Interviewer: The surface this antibody Fv covers on A-type ATP synthase subunit F is made of two helices and their neighbouring loops.

The target sequence is: MELAVVGNGEFVTGFRLAGIKKIFEVNNGELEPTVEKILEDREVGILVMHGDDLNGLPEMLRNTISESVEPTVVTLGGSGESSNLREKIKQSVGVDLWK

The starting design is: VH: QITLKESGPTLVKPTQTLTLTCTFSGFSIDEIGIRPSWIRQPPGKALEWLALIRYSNDKYNNPSLKSRLTVTKDTSKNQVVLTMTNMDPVDTATYYCARGLILYGLDYWGQGTLVTVSS VL: DIQMTQSPSSLSTSVGDRVTITCRASQGIRRRLAWYQQKPGKAPKLLIYEASKLHSGVASRFSGSGSGTDFTFTISSLQPEDVATYFCQQYLHSLSTFGQGTKLEIK

In silico complex, binder last:
């Protein structure tokens, strides 16, 4: 299963340079449609997004996404950052993406 | 309070076109991730999924019914419309509208409307 | 087209018994499976989504498990009000299908 990253240019640049194939750079208004499309992608096992982006989603959608197991949704940055996120990603993907 | 209500004819003649409307209350059908859906159930038989429409206006129809189905939405009325052409007695069923959400099942259903197809 | 096969077609058991219903998908659907309860003359009611998550307000005696193609629905201790027909539904993509249903009765 692959890793996908969604966010603005500042957020996704590091992942793009690290060779992540499924990079979804979004601007205002594009986040929600793009997240919906990623959640339907059978090959995506992990979705990485900024904590502020997740917290900014409508409550029903935010709760559903936060509970997702397949893909597992993990956040970086902001007040919503998951504890031990780096280690959880290493365990799921088998590599350290932050070297 | 979230409610869904089906409306339309209860008797249709063979070959006619069925038009059913679902009126949604308590939420907007344009909310991201919301998937208004149509399901039918012939008397005493299994549920059959018919169609859905996404907030983005993308539409998905049951392939076994081919191009007989059309689903549209009217966001100003908070309504979704199912059109089914060339009705046949085998299409006699209770027709439900329901609300789906991405990564979620159909959490709210209308009470259903029985449509009988008969001469 | 993803076919869903439910087993058994009907089941008769006693109050307090553990009930198990299975659903098999013709191809992998990850965890995109829901379970519904339908009482005669009523619309279906969502019980479980994403294979194992309880919908809000659903009693804890209901549970689900599985991933991929094989899924199980369990009532840990059957209550009289659980007499109904149960359906599984796959929703992997925006094209969905239901199982044929399992009619549950009390002896």
């Amino acid at each position: 299963m692959e890793l996908a990253v969604v966010g603005n240019g500042e957020f996704v640049t590091g992942f793009r340079l690290a060779g992540i194939k499924k990079i979804f750079e979004v601007n205002n208004g594009e986040l929600e449609p793009t997240v919906e499309k990623i959640l339907e992608d059978r090959e995506v096992g992990i979705l990485v997004m900024h904590g502020d982006d997740l917290n900014g989603l409508p409550e029903m959608l935010r709760n559903t996404i936060s509970e997702s197991v397949e893909p597992t949704v993990v956040t970086l940055g902001g007040s919503g950052e998951s504890s031990n996120l780096r280690e959880k990603i290493k365990q799921s993907v088998g590599v350290d993406l932050w070297k | 309070q979230i409610t869904l209500k089906e409306s339309g004819p209860t008797l249709v003649k063979p070959t006619q076109t069925l038009t059913l409307t679902c009126t949604f209350s308590g939420f907007s059908i344009d909310e991201i991730g919301i998937r208004p859906s149509w399901i039918r159930q012939p008397p005493g038989k299994a549920l059959e999924w018919l169609a859905l429409i996404r907030y983005s206006n993308d539409k998905y129809n049951n392939p076994s019914l081919k191009s007989r189905l059309t689903v549209t939405k009217d966001t100003s009325k908070n309504q979704v419309v199912l059109t089914m052409t060339n009705m046949d007695p085998v299409d006699t069923a209770t027709y439900y509208c329901a609300r789906g959400l991405i990564l979620y099942g159909l959490d709210y259903w209308g009470q259903g409307t029985l449509v009988t197809v008969s001469s | 087209d993803i076919q869903m096969t439910q087993s058994p077609s009907s089941l008769s058991t006693s109050v307090g018994d553990r009930v198990t219903i299975t659903c098999r998908a013709s191809q992998g659907i990850r965890r995109r499976l829901a379970w519904y309860q339908q009482k005669p003359g009523k619309a279906p009611k969502l019980l479980i989504y994403e294979a194992s998550k309880l919908h809000s307000g659903v009693a804890s005696r209901f549970s689900g498990s599985g991933s991929g193609t094989d899924f199980t629905f369990t009532i840990s201790s059957l209550q009289p009000e659980d007499v109904a027909t149960y359906f599984c539904q796959q929703y992997l993509h925006s094209l969905s299908t239901f199982g044929q249903g399992t009619k549950l009765e009390i002896k």

What does that surface offer?

Designer: One helix carries the acidic Glu32, Glu36 and Glu40 alongside Leu39. The other presents Met60, Leu61, Thr64 and Glu67, and the loops add Arg42 and Glu70. Binder residues are marked VH or VL, unmarked ones belong to the target, and numbering is sequential along each chain. All structures and binding effects here are computed, not measured.

Interviewer: Assess whether VH I102L with VL K53R damages binding.

Designer: It does; predicted binding suffers badly. In the starting design, VH Ile102 in CDR-H3 rests against Glu36 and Leu39, and VL Lys53 in CDR-L2 hydrogen-bonds to the Glu67 backbone. Both changes are conservative, yet the mutant has no reliable pose, and neither can be blamed alone.

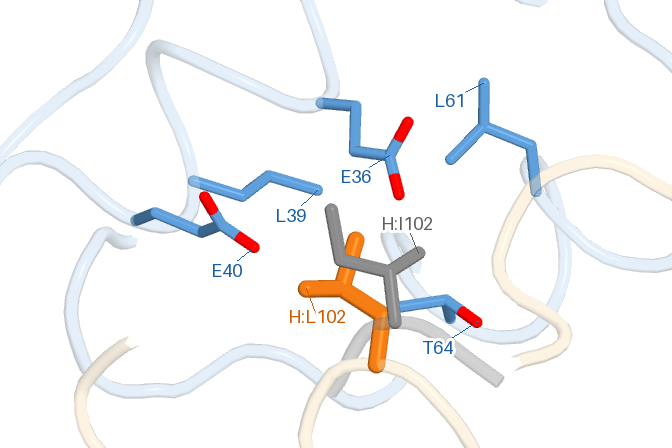
VH I102L near target Glu36, Leu39 and Glu40, with the old side chain gray, the new one orange and target residues blue. These views use one predicted model apiece and draw its polar contacts as dashes; the description keeps to bonds found in a majority of the models.

Interviewer: In your view, does VL R32N make the binder stick better?

Designer: No, it makes predicted binding far worse. VL Arg32 in CDR-L1 hydrogen-bonds to the backbones of Leu39 and Glu70. With asparagine, no convincing complex emerges; it is probably too short to span that gap.

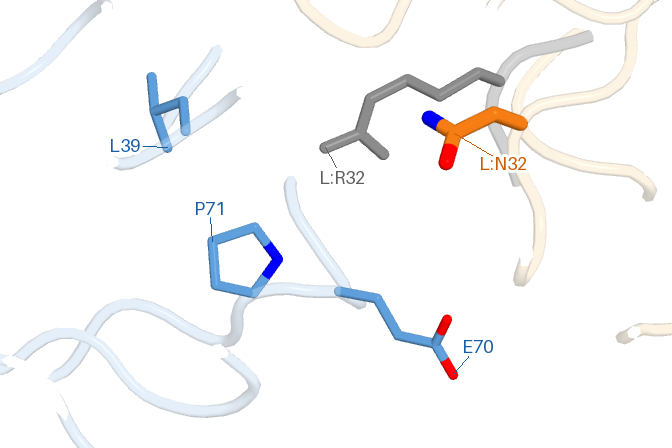
VL R32N beside target Leu39, Glu70 and Pro71.

Interviewer: Does VH L101D reduce binding?

Designer: Yes, the predicted reduction is large. VH Leu101 in CDR-H3 lies against Met60, whereas the mutant cannot be placed with confidence. A carboxylate is probably unwelcome beside a greasy methionine on an already acidic surface.

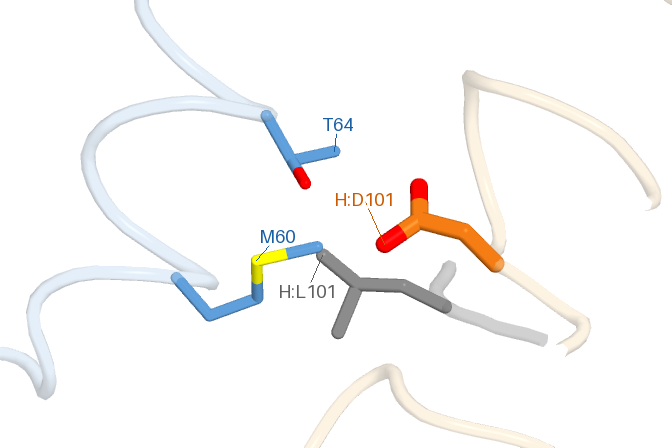
VH L101D beside target Met60 and Thr64.

Interviewer: Does VH Y60R make the binder stickier?

Designer: No, it is predicted to be about equally sticky. Neither side chain at this CDR-H2 position keeps steady contact with the target, which may explain the tolerance. VH Ile102 picks up Leu61 without evident benefit, and the starting design remains the current lead.

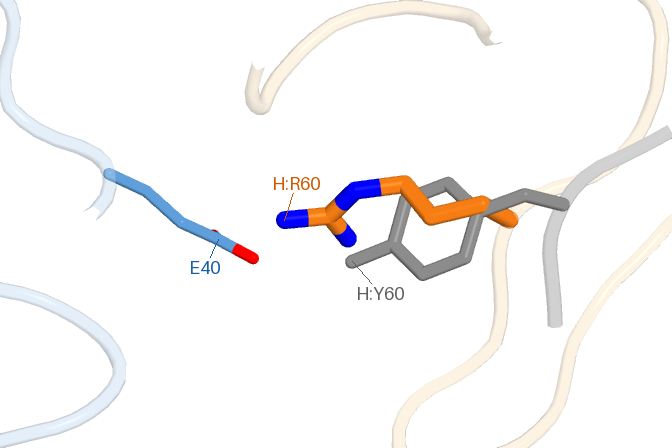
VH Y60R shown with target Glu40.

Interviewer: Does VL R30K with VL R32K weaken or strengthen the association?

Designer: It weakens the modelled association. VL Arg30 hydrogen-bonds to the Asp41 and Val44 backbones and leans on Arg42 and Glu70, while VL Arg32 holds the Leu39 and Glu70 backbones. The lysines keep the charge but leave the pose uncertain, suggesting that at least one position needs arginine's broad, hydrogen-bonding guanidinium group.

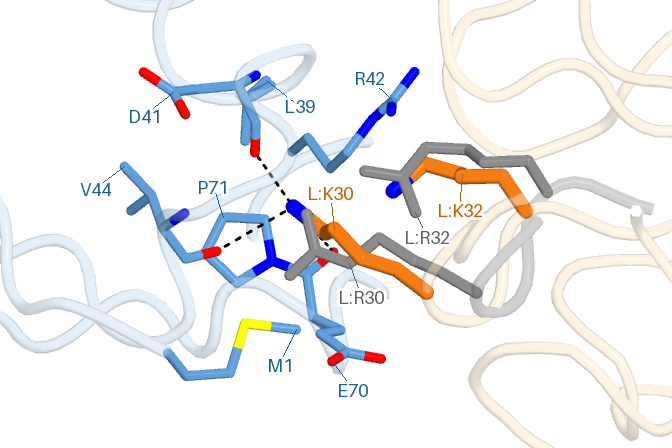
VL R30K and VL R32K among target Leu39, Asp41, Arg42, Val44 and Glu70.

Interviewer: Assess whether VH R54L with VH L103I damages binding.

Designer: It does; computed binding suffers severely. VH Arg54 in CDR-H2 forms salt bridges with Glu36 and Glu40, and VH Leu103 in CDR-H3 sits on Leu39 and Thr64. The mutant has no dependable pose. Leucine cannot replace those salt bridges, though isoleucine's different branching could also contribute.

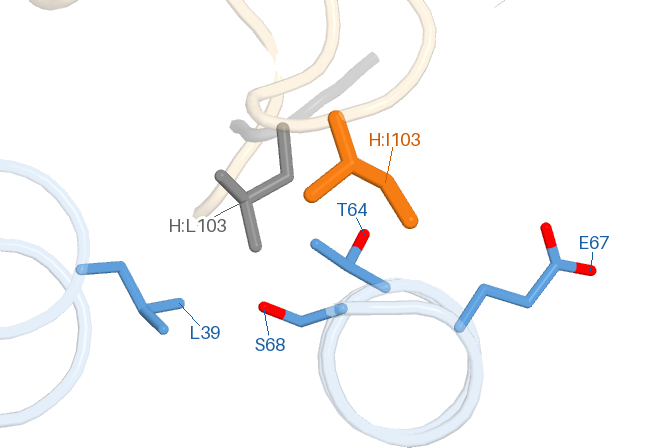
VH L103I near target Leu39, Thr64, Glu67 and Ser68.

Interviewer: Would you expect VH L103F with VH D107I to stick better?

Designer: No, I expect much worse binding. VH Leu103 fits against Leu39 and Thr64, while VH Asp107, also in CDR-H3, only grazes Met60. Phenylalanine may be too bulky, or losing aspartate may reshape the loop; without a trustworthy pose, the cause stays open.

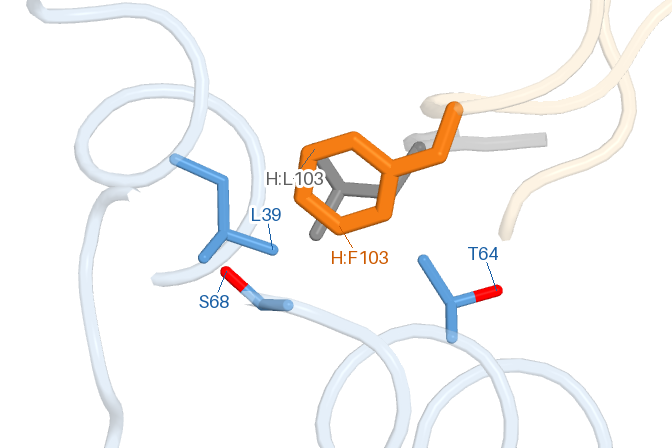
VH L103F near target Leu39, Thr64 and Ser68.

Interviewer: Does VH L101I reduce binding?

Designer: No, predicted binding holds. Isoleucine meets Met60 just as leucine does, and VH Ile32 gains contact with Pro33. Given the aspartate result, hydrophobic character seems to matter more here than exact shape. The change is not carried forward.

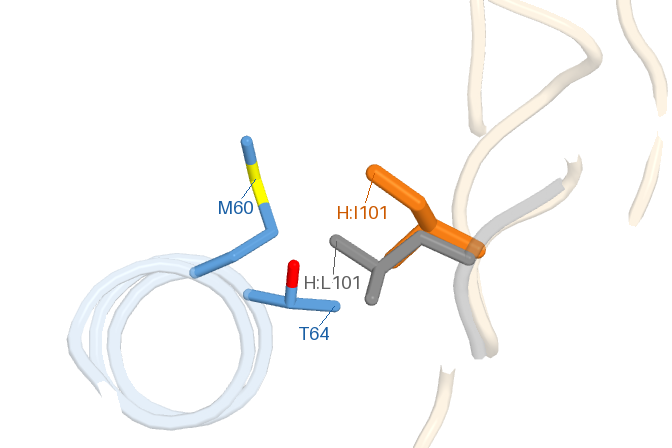
VH L101I beside target Met60 and Thr64.

Interviewer: Does VH G33V with VL H93S make the binder stickier?

Designer: Yes, it is predicted to be stickier. VH Gly33 in CDR-H1 merely brushes Glu36, but valine reaches Met60, Leu61 and Thr64. In CDR-L3, serine gives up the hydrogen bond from VL His93 to Arg42.

The packing also shifts: VH Ile32 gains Glu36, VH Ile34 gains Met60 and VH Ile102 gains Glu40, while VH Tyr55 leaves Pro33, VH Leu101 leaves Met60 and VH Leu103 leaves Leu39. Covering the hydrophobic patch is a plausible reason for the gain, though neither change is isolated. This mutant becomes the current lead.

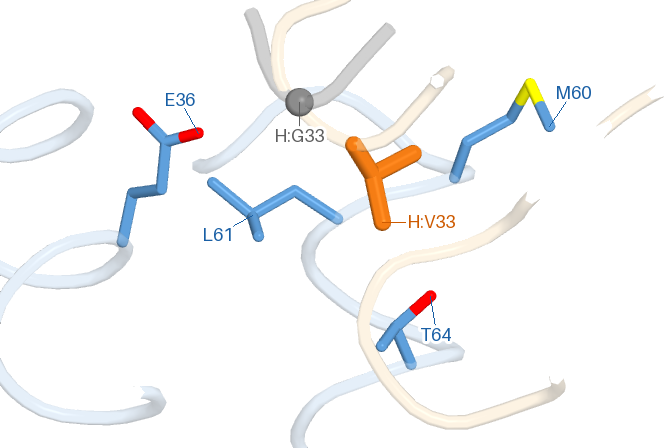
VH G33V near target Glu36, Met60, Leu61 and Thr64.

Interviewer: Does VH V33I with VL R30D weaken or strengthen the association?

Designer: It greatly weakens the predicted association. In the current lead, VH Val33 covers the Met60 patch, and VL Arg30 supplements its backbone hydrogen bonds with a salt bridge to Glu70. The mutant's placement is unresolved. Aspartate likely repels Asp41 and Glu70, and isoleucine might crowd the patch.

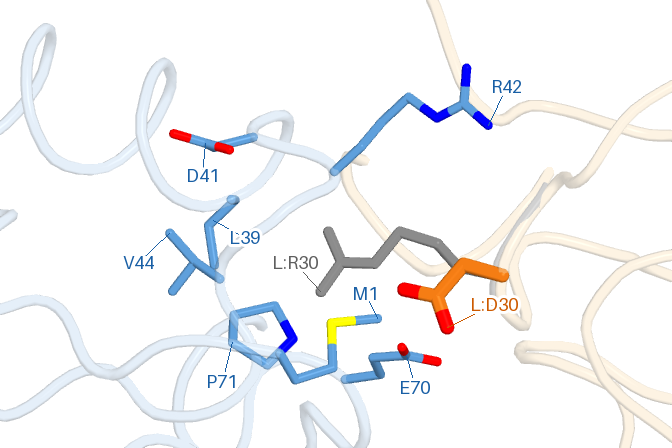
VL R30D, laid onto the earlier design's pose, among target Asp41, Arg42, Val44 and Glu70.

Interviewer: Assess whether VH E31Y damages binding.

Designer: It does; modelled binding falls sharply. VH Glu31 in CDR-H1 only skims Pro58 and Met60, and tyrosine yields no reliable pose. Such faint contacts don't explain so large a loss.

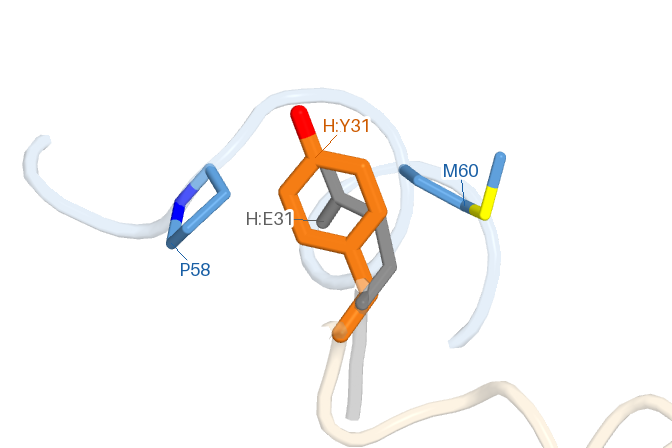
VH E31Y beside target Pro58 and Met60.

Interviewer: In your view, does VH R54N with VL G28D make it stick better?

Designer: No, predicted binding is far worse. Asparagine still touches Glu36, but the salt bridges from VH Arg54 to Glu36 and Glu40 disappear. VL position 28 in CDR-L1 has no lasting contact either way.

New hydrogen bonds join VH Ser56 to Glu36 and VL Arg30 to the Arg42 backbone, while VH Ile102 loses Glu40, VH Tyr104 loses Thr64 and VL Arg30 loses the Asp41 backbone. The missing charge pairing is the likeliest cause, although the added aspartate may contribute.

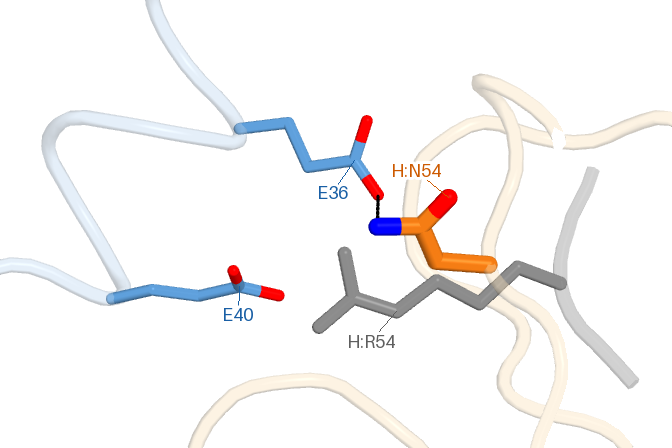
VH R54N beside target Glu36 and Glu40.

Interviewer: Does VL E50G reduce binding?

Designer: No, computed binding holds. VL Glu50 in CDR-L2 lightly brushes the stretch from Glu67 to Glu70, and glycine makes no steady contact. VL Arg30 trades a backbone hydrogen bond at Glu70 for one at Arg42, and VL Lys53 releases the Glu67 backbone. The glutamate seems dispensable, but the current lead stays as it is.

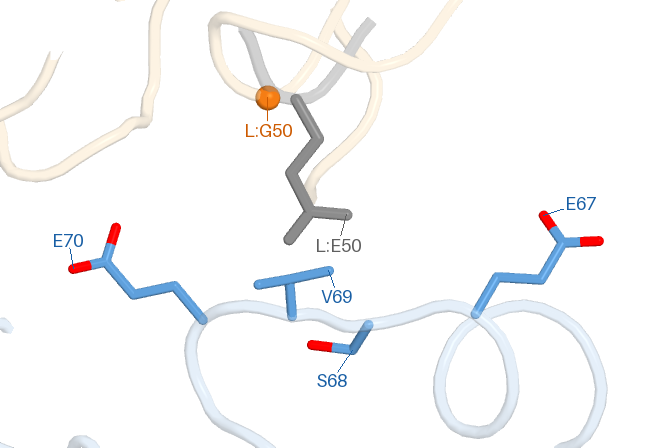
VL E50G near target Glu67, Ser68, Val69 and Glu70.

Interviewer: Does VH E31D with VH I102L make the binder stickier?

Designer: Yes, stickier in the prediction. VH Asp31 settles against Met60, which the glutamate only skims. VH Leu102 keeps Glu36 and Glu40 but exchanges Leu39 for Thr64, while VH Leu103 regains Leu39 and VH Tyr104 comes to rest on Glu67. Both changes enter the current lead.

VH I102L also appears in the poorly faring mutant with VL K53R, so either that partner does the harm or the leucine's effect depends on its surroundings.

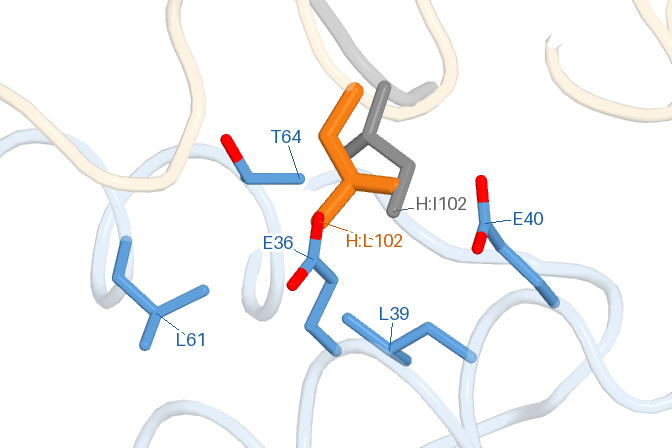
VH I102L among target Glu36, Leu39, Glu40 and Thr64.

Interviewer: Does VH Y104R weaken or strengthen the association?

Designer: It strengthens the predicted association. VH Tyr104 in CDR-H3 lies against Glu67 and hydrogen-bonds to it; arginine forms a salt bridge instead. This change comes alone, so it earns the credit, probably by supplying a complementary charge. It joins the current lead.

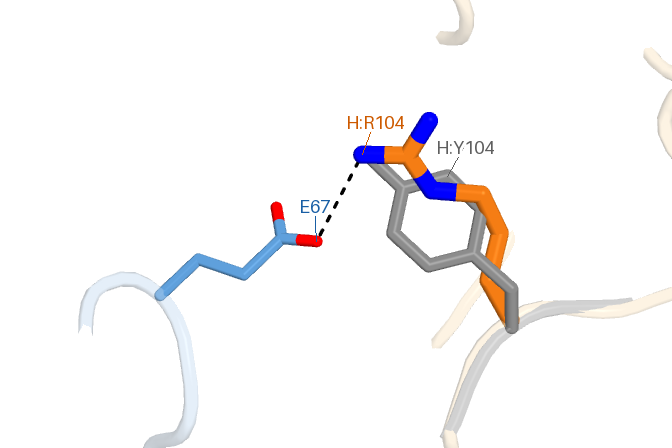
VH Y104R beside target Glu67.

Interviewer: Assess whether VH L102K damages binding.

Designer: It does; predicted binding suffers greatly. Lysine keeps leucine's contacts, adds Leu39 and forms salt bridges with Glu36 and Glu40. VH Leu101 gains Met60 and VL Arg30 gains the Glu70 backbone, but VH Leu103 moves from Leu39 to Ser68, and VL Arg32 loses the Leu39 backbone.

The contacts alone don't explain the drop. Perhaps stripping water from lysine costs more than it recovers from glutamates already paired with VH Arg35 and VH Arg54.

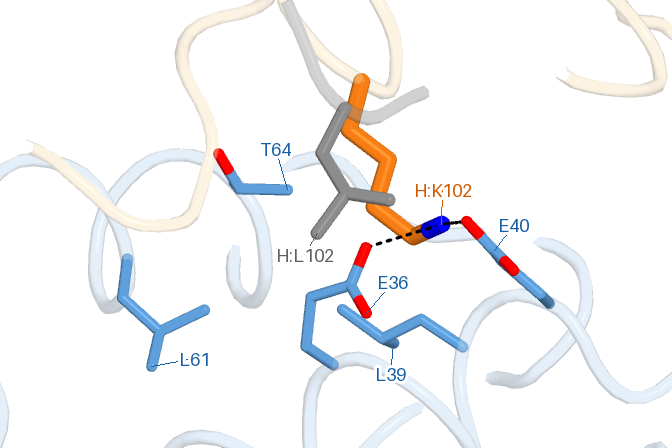
VH L102K among target Glu36, Leu39, Glu40 and Thr64.

Interviewer: Would you expect VH L103W with VH R104G to stick better?

Designer: No, I expect far worse binding. The changes replace the leucine fitted against Leu39 and Thr64 and remove the salt bridge to Glu67, leaving no credible pose. Tryptophan's bulk, the lost charge and glycine's flexibility could each play a part.

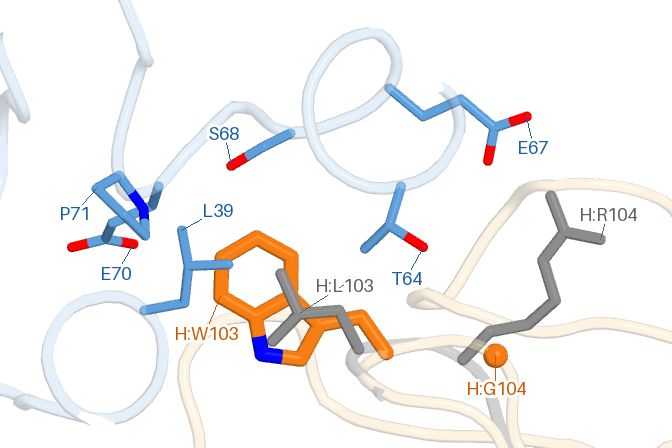
VH L103W and VH R104G near target Leu39, Thr64, Glu67 and Ser68.

Interviewer: Does VH V33G with VL R32Y reduce binding?

Designer: Yes, modelled binding drops steeply. Glycine removes the side chain covering Met60 and Leu61, and tyrosine is unlikely to reproduce the hydrogen bonds from VL Arg32 to the Leu39 and Glu70 backbones. The mutant cannot be positioned reliably, and either loss could be responsible.

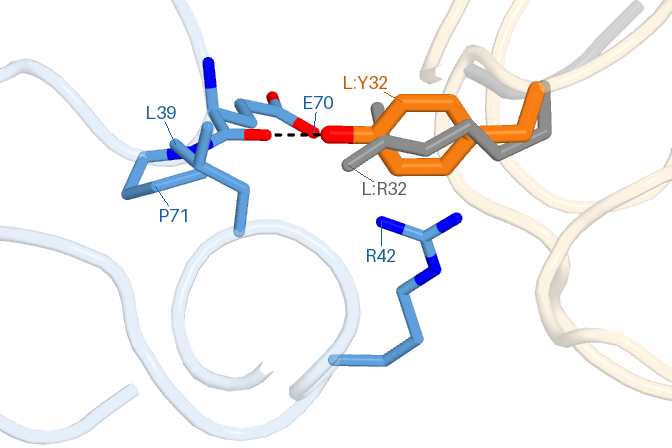
VL R32Y near target Leu39, Arg42, Glu70 and Pro71.

Interviewer: Which design comes out best overall?

Designer: The one carrying VH E31D, VH G33V, VH I102L, VH Y104R and VL H93S. It is predicted to bind far better than the start, with a confidently modelled interface.

Its sequence is: VH: QITLKESGPTLVKPTQTLTLTCTFSGFSIDDIVIRPSWIRQPPGKALEWLALIRYSNDKYNNPSLKSRLTVTKDTSKNQVVLTMTNMDPVDTATYYCARGLLLRGLDYWGQGTLVTVSS VL: DIQMTQSPSSLSTSVGDRVTITCRASQGIRRRLAWYQQKPGKAPKLLIYEASKLHSGVASRFSGSGSGTDFTFTISSLQPEDVATYFCQQYLSSLSTFGQGTKLEIK

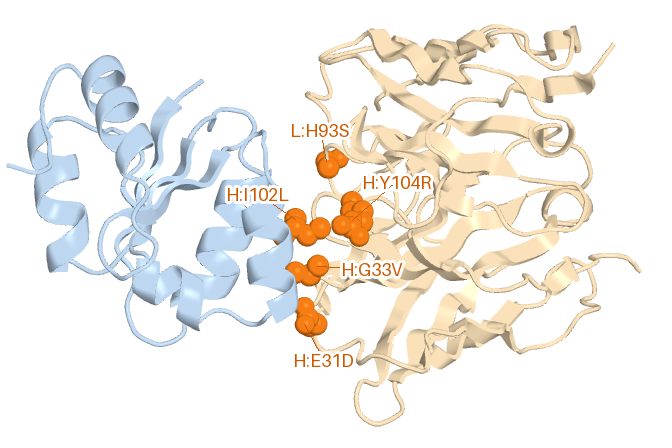
The whole final complex, with the target pale blue, the binder pale orange and side chains that differ from the start as orange spheres.

Interviewer: So what does this target want from a binder?

Designer: The predictions favor hydrophobic packing bordered by arginines. VH Arg35 and VH Arg54 pair with Glu36 and Glu40, VH Arg104 with Glu67, and VL Arg30 with Glu70. VL Arg30 and VL Arg32 also grip the target's backbone, a job a pair of lysines appears to do less well.

For packing, they favor modest aliphatic side chains: VH Ile32, VH Val33 and VH Ile34 over the Met60 and Leu61 patch, and VH Leu102 and VH Leu103 between the helices. At the edge, VH position 31 accepts an acidic residue but not tyrosine.

They argue against replacing the interface arginines, putting aspartate at VH position 101 or putting lysine at VH position 102, even though that lysine adds salt bridges. Aromatic residues at VH position 103 also look risky, although that evidence comes only from paired changes. On this acidic surface, positive charge is predicted to help where it meets an available glutamate and leaves the hydrophobic packing intact.